User: What surface of the target does this binder cover? The target is RNA polymerase subunit sigma-24 from Flavihumibacter, and the design is a 94-residue minibinder.

Target: MNGVTDTYCLHSDKELENEFESLFKTHNQSVYLLALKVTKSHQQACDIMQDVFVKLWEMHPQWGEIRNFEAWLHRVTRNRLIDFLRKTAADHRLQDKLWNSMEQQDYSADSALDLKDSTAKLQLIVDKLPPQRRLVYQLSRDKGLSYTEIADELSISRHTVKNQLSHALRFLQKKLSLE

Starting binder: MRRELKILFRLARRIINFQFDILFLEMVESGSLNDDAFDAFMEFSDDIESILDDIEERFERSKGGDESSAIDALEDFFDFLDDQKDRFRRRFRR

The predicted pose of the binder on its target:
Amino acid sequence: MNGVTDTYCLHSDKELENEFESLFKTHNQSVYLLALKVTKSHQQACDIMQDVFVKLWEMHPQWGEIRNFEAWLHRVTRNRLIDFLRKTAADHRLQDKLWNSMEQQDYSADSALDLKDSTAKLQLIVDKLPPQRRLVYQLSRDKGLSYTEIADELSISRHTVKNQLSHALRFLQKKLSLE
Amino acid sequence: MRRELKILFRLARRIINFQFDILFLEMVESGSLNDDAFDAFMEFSDDIESILDDIEERFERSKGGDESSAIDALEDFFDFLDDQKDRFRRRFRR
């Protein structure tokens, strides 16, 4: 008597299980990374990733209606992260931990280097940006500062922030296209 | 701006920026990021940043800034962003 058996639908589901495993292999790292960037906790990121893929499995009757699995998975991940935001708003101790983390953020290089090949290449190319352009990119992407906050932090105009980001992305595009 | 709201909007920006990075890489890998598409991507990203700034400013100006109301607004904004990203993909996929 086994609830896991009901979940598997064993006789017709071998192709379904193969498709699920393919979706998991393709998307698990991006789901995990998004959750990690927000929660700052490997345990919570793993738990969120597990919840997301359990929900994918439960939704298998509707897989034919999903046009873009990556977008769908990130949407489900975002919804779980909205639950985390609500928890944060209700929990001052969690707020204190997150604020201190934002002031002293130092994620290991291992987290950045565990990404898919394209994402790892992105980080290596970012390291080659000129210093001010690299700093603007990192403040936006890694720390989540607004353009106005970046402008204030670096004593430059908001227009200059936009231009620096545009030039950074153009550089990344060219380097990624060259293989 | 109150610390609680700043935390929420920085976390929201991390989510948004990650989604834009994924879209950017998708377009580079598919070869669909020509000069027109790149310019459109930057305009799209800038428009989204401006909308988020407006939302954040509204809650900064609101007396007693309610984190629950800010999260509700962000949830609506994320739904809006999903729709806009799908429209952007369709415009440049072909």

Reply: It covers a broad, mostly helical surface. Binder helix 1 runs from target Trp99 and Met102, past the loop around target Gly144, to target Leu176. Helix 2 follows the target helix bearing Lys162 and Arg170, while helix 3 sets acidic side chains against target Arg75, Arg78 and Arg86. Every structure here, like every gain, loss or tie, is a computational estimate rather than a measurement.

User: Is the binder swap D39E likely to hurt the interaction?

Reply: No, the predicted interaction stays about the same. Binder Asp39, on helix 2, forms a salt bridge with target Arg170, whereas the longer glutamate finds no lasting partner. That bridge seems dispensable. The starting design remains the parent, the best so far and the basis for the next mutant.

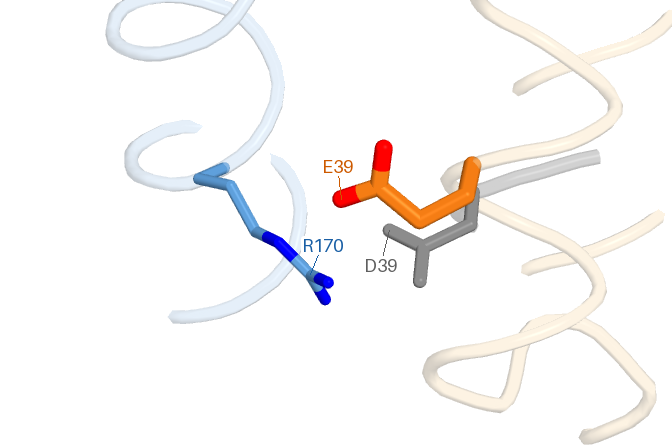
D39E beside target Arg170, with the old side chain in gray, the new one in orange and the target's residues in blue. Dashes in these pictures mark polar contacts in a single prediction; the discussion ignores those that don't recur across predictions.

User: Are R10W and I71K together tolerated without loss of affinity?

Reply: No, predicted affinity falls. Binder Arg10, on helix 1, loses its salt bridge with target Glu149, and the binder shifts so that the tryptophan meets target Phe20, Glu21 and Phe24. On helix 3, Ile71 rests against target Leu85 and Arg86, while the lysine only grazes target Val54. Either swap could be responsible, and neither is kept.

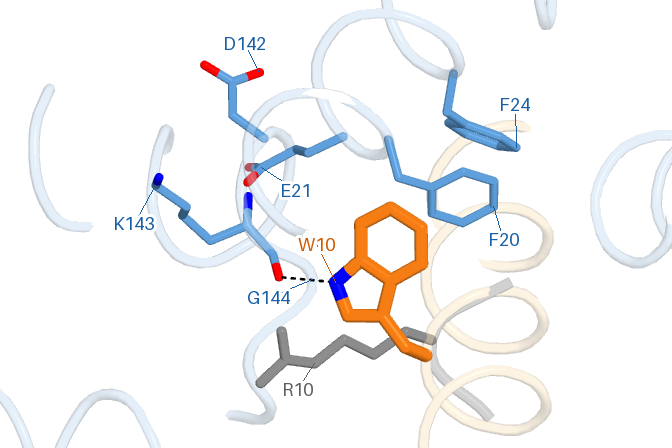
R10W with target Phe20, Glu21, Phe24 and Lys143, the old binder overlaid on the new pose.

User: Is the mutant with K6Y and L25I predicted to bind more strongly?

Reply: No, it appears comparable, so the parent stays. On binder helix 1, Tyr6 lies against target Trp99 as the lysine does, and Ile25 keeps the leucine's contact with target Leu122 while adding Ser118. Both seem to do much the same job as before.

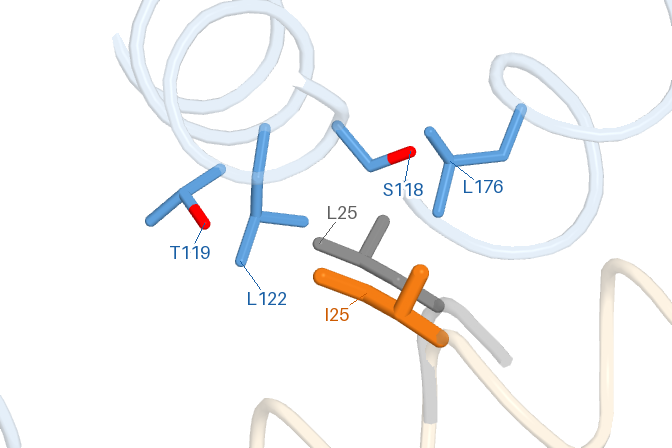
L25I among target Ser118, Thr119, Leu122 and Leu176.

User: Would you class L33Q as affinity-enhancing, affinity-reducing or neutral?

Reply: Neutral in the prediction, and it is not carried forward. This binder loop residue hydrogen bonds to target Gln173 through its backbone, which either amino acid can do. The glutamine trades side-chain packing on target Gln173 for a hydrogen bond to Ser177, with no evident net benefit.

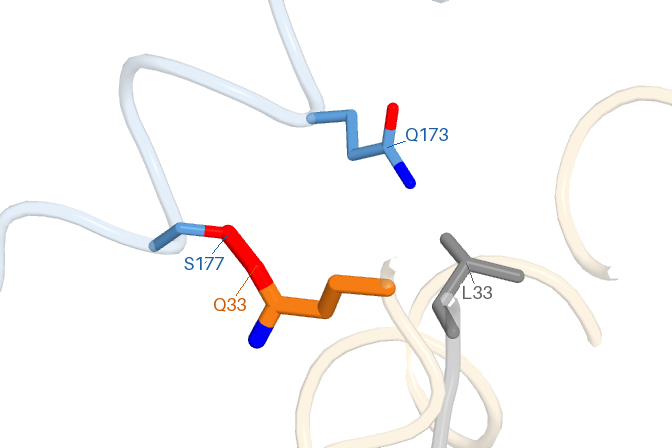
L33Q beside target Gln173 and Ser177.

User: Is F38Y likely to weaken the interaction?

Reply: Yes, it is predicted to, and the parent stands. Binder Phe38, on helix 2, sits against target Leu169 and Arg170. Tyrosine keeps those contacts and adds hydrogen bonds to the backbone of target Ser166 and Arg170. The contacts alone don't explain the loss, though taking the hydroxyl out of water may cost more than those bonds repay.

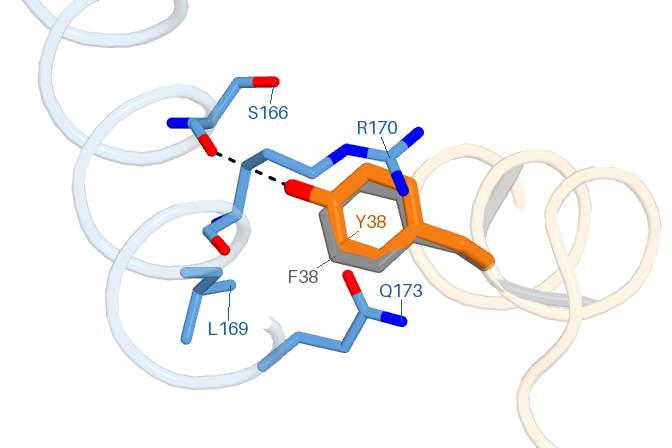
F38Y with target Ser166, Leu169, Arg170 and Gln173.

User: Can the binder take L25I with E29R and keep its affinity?

Reply: Yes, computed affinity is essentially unchanged. Binder position 25 gives up its packing on target Leu122, and Glu29 only brushes target Ser118 to begin with. Both new side chains just skim target Leu176, suggesting that this end of helix 1 is forgiving. Neither swap is adopted.

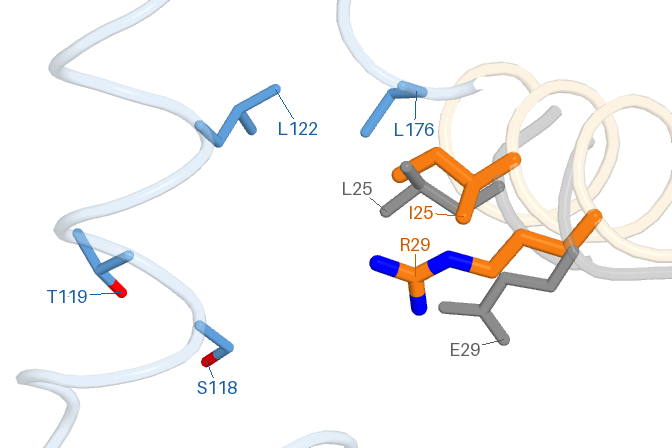
L25I and E29R near target Ser118, Leu122 and Leu176.

User: Is the mutant with R10Q and S45Q expected to bind more tightly?

Reply: Yes, it is predicted to bind more tightly, and it becomes the parent. Binder Gln10 stays against target Gly144 and Leu145 but lacks the arginine's salt bridge to Glu149. On helix 2, Ser45 scarcely reaches target Tyr147, whereas the longer Gln45 hydrogen bonds to target Arg141. Binder Asn17 and Asp21 also gain hydrogen bonds, to target Ser140 and Tyr137 respectively. This polar network may account for the gain, but neither swap can be credited alone.

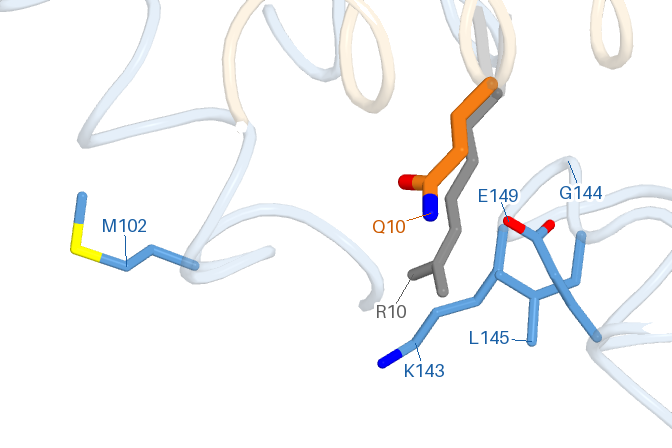
R10Q with target Met102, Gly144, Leu145 and Glu149.

User: Does Q10F enhance affinity, reduce it or leave it alone?

Reply: It leaves modelled affinity about level, so the binder keeps Gln10. Phenylalanine covers target Gly144 and Leu145 as glutamine does and also reaches Met102. Meanwhile, binder Arg14 loses its hydrogen bond to the backbone of target Lys37, which may offset the added packing.

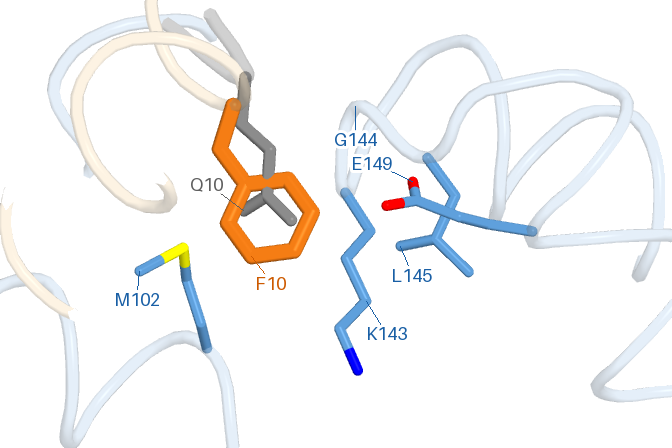
Q10F with target Met102, Gly144 and Leu145.

User: Would R13E hurt the interaction?

Reply: Yes, it is predicted to hurt, and it is dropped. Binder Arg13, on helix 1, lies over target loop residues Gly144 and Ser146. Glutamate still touches them, along with Leu145, but the binder shifts and its Arg14 loses the bond to target Lys37. The reversed charge may suit this region poorly, although the original arginine has no salt bridge to lose.

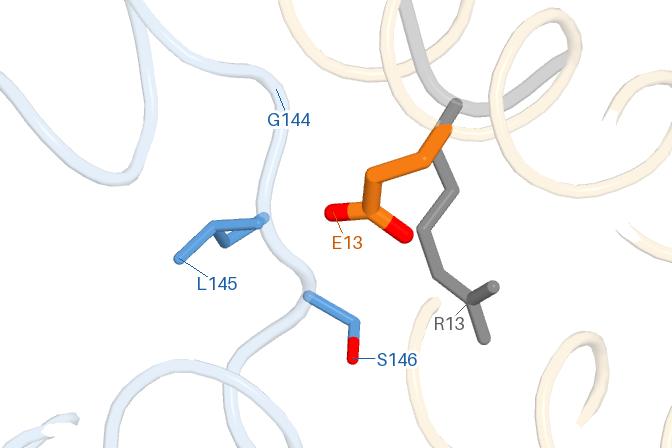
R13E with target Gly144, Leu145 and Ser146, the old binder overlaid on the new pose.

User: Is R13Y tolerated without loss of affinity?

Reply: No, predicted affinity drops sharply, so the parent stays. Tyrosine touches target Gly144 and Ser146 just as arginine does, yet the binder moves, and its Arg3 and Lys6 come off target Trp99. Since an uncharged replacement also fares badly, charge reversal cannot be the whole story. Arginine may help hold helix 1 in position.

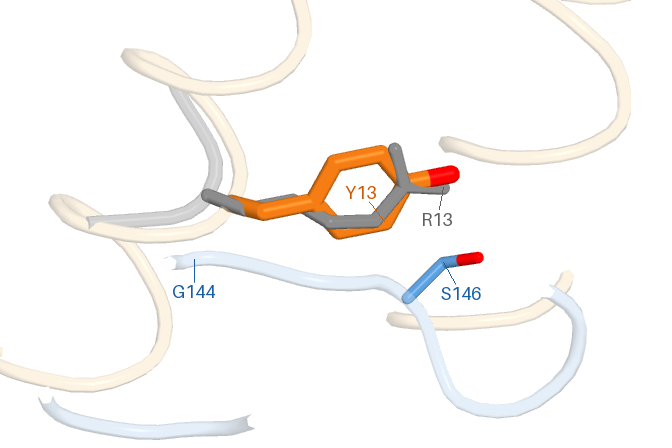
R13Y with target Gly144 and Ser146, the old binder overlaid on the new pose.

User: Is the mutant with R13M and L33F predicted to bind more strongly?

Reply: No, it is predicted to bind far more weakly and is set aside. Binder Met13 keeps the arginine's contact with target Ser146 but loses Gly144, and binder Gln10 and Arg14 also lose contacts around that loop. Binder Phe33 engages target Gln173 much as leucine does. The other position 13 mutants cast suspicion on R13M, though this pair does not isolate it.

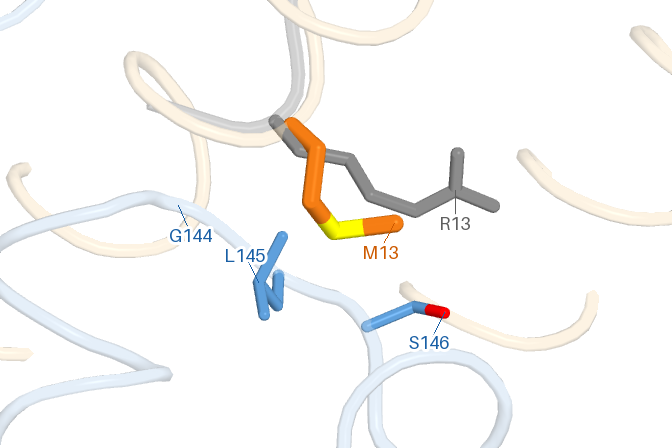
R13M beside target Gly144, Leu145 and Ser146.

User: How would you classify I7L: enhancing, reducing or neutral?

Reply: Affinity-enhancing, by prediction. In the parent, binder Ile7 on helix 1 nestles against target Gln95, Leu98 and Trp99. Leucine keeps these and reaches target Met102, which binder Arg14 now touches too. The isomers are equal in size, so branching farther from the backbone probably fits this hydrophobic patch better. I7L joins R10Q and S45Q in the new parent.

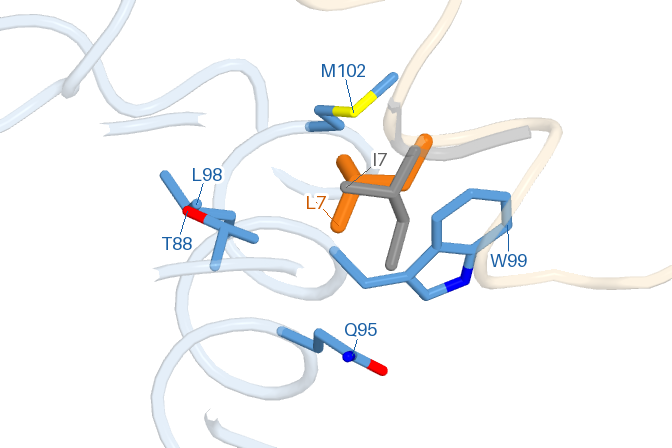
I7L among target Gln95, Leu98, Trp99 and Met102.

User: Is Q10H likely to harm binding?

Reply: No, computed binding stays about the same. Like glutamine, binder His10 lies on target Gly144 and Leu145. It exchanges target Met102 for Trp99 and hydrogen bonds to Glu149, apparently an even trade. The parent retains Gln10.

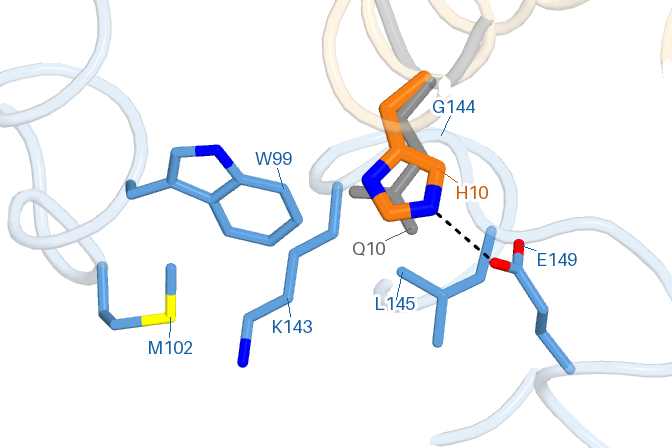
Q10H with target Trp99, Met102, Gly144, Leu145 and Glu149.

User: Does affinity hold up with L7A and R14F together?

Reply: No, the predicted loss is large, and neither is kept. Binder Ala7 has no stable contact with the patch around target Trp99 that leucine fills. Binder Arg14, on helix 1, hydrogen bonds to the backbone of target Lys37, Val38, Asp142 and Lys143. Phenylalanine occupies much the same place but cannot donate such bonds, and the binder shifts. Both losses plausibly matter, in unknown proportions.

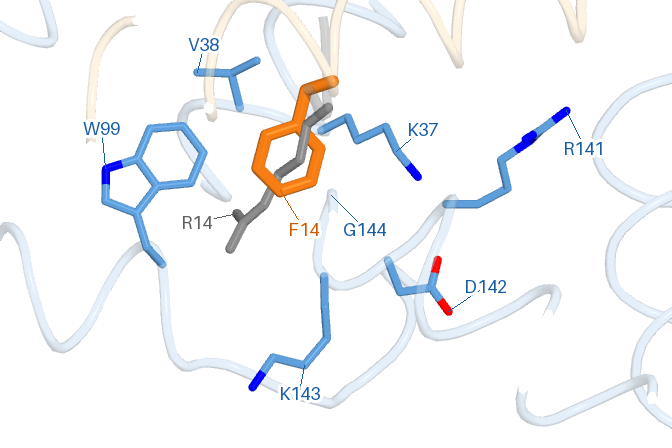
R14F among target Lys37, Val38, Asp142, Lys143 and Gly144.

User: Is the L7H mutant expected to bind more strongly?

Reply: No, it is expected to bind more weakly, so binder Leu7 stays. Histidine holds none of the leucine's contacts with target Gln95, Leu98, Trp99 and Met102, and binder Arg3 and Lys6 also let go of target Trp99. A polar ring seems a poor match for this greasy surface.

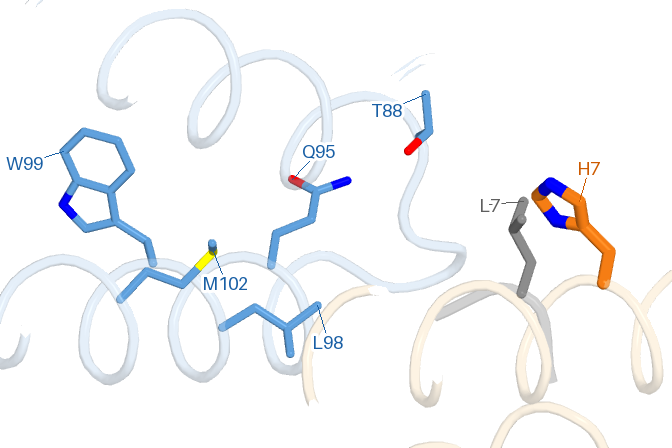
L7H with target Gln95, Leu98, Trp99 and Met102.

User: Is L7Y with D21W affinity-enhancing, affinity-reducing or neutral?

Reply: Strongly affinity-reducing in the prediction, leaving the parent unchanged. Binder Tyr7 retains the leucine's partners except target Gln95. Farther along helix 1, Asp21 forms a salt bridge with target Arg141 and a hydrogen bond with Tyr137. Tryptophan forfeits both and leans on target Leu122 and Leu176. Losing those polar links is a plausible cause, but the bulkier tyrosine may contribute.

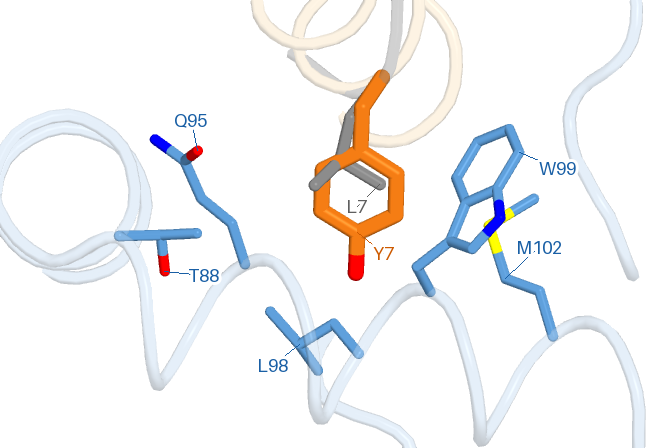
L7Y with target Gln95, Leu98, Trp99 and Met102.

User: Which design comes out best overall?

Reply: The one carrying I7L, R10Q and S45Q. It is predicted to bind better than the starting design, and its interface is modelled with confidence.

Final binder: MRRELKLLFQLARRIINFQFDILFLEMVESGSLNDDAFDAFMEFQDDIESILDDIEERFERSKGGDESSAIDALEDFFDFLDDQKDRFRRRFRR

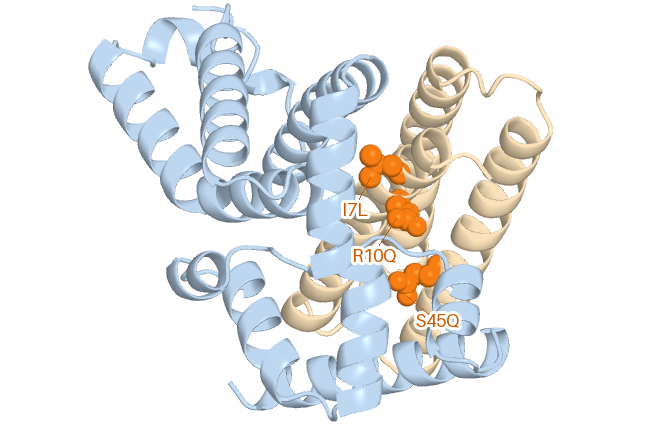
The whole final complex, with the target in pale blue, the binder in pale orange and the side chains changed by I7L, R10Q and S45Q as orange spheres.

User: What does this target want from a binder?

Reply: On binder helix 1, the predictions favor leucine at position 7 for the patch around target Trp99, and arginine at 13 over the target's Gly144 loop. They also appear to favor binder Arg14 bonding to the target backbone, and Asp21 and Gln45 engaging target Arg141, though that evidence comes from paired swaps. On helix 2, they prefer phenylalanine to tyrosine at 38, against target Leu169. Binder Phe18, Phe24 and the acidic face of helix 3 also line the modelled interface, but no mutant probes them.

Binder position 10 accepts glutamine, phenylalanine or histidine about equally, and positions 6, 25, 29, 33 and 39 show some latitude. The predictions argue against replacing binder Arg13, putting a polar ring at 7, or trading the polar links of Arg14 and Asp21 for aromatic bulk. They also give no reason to add a hydrogen bond for its own sake, since new ones at binder positions 10, 33 and 38 bring no predicted gain.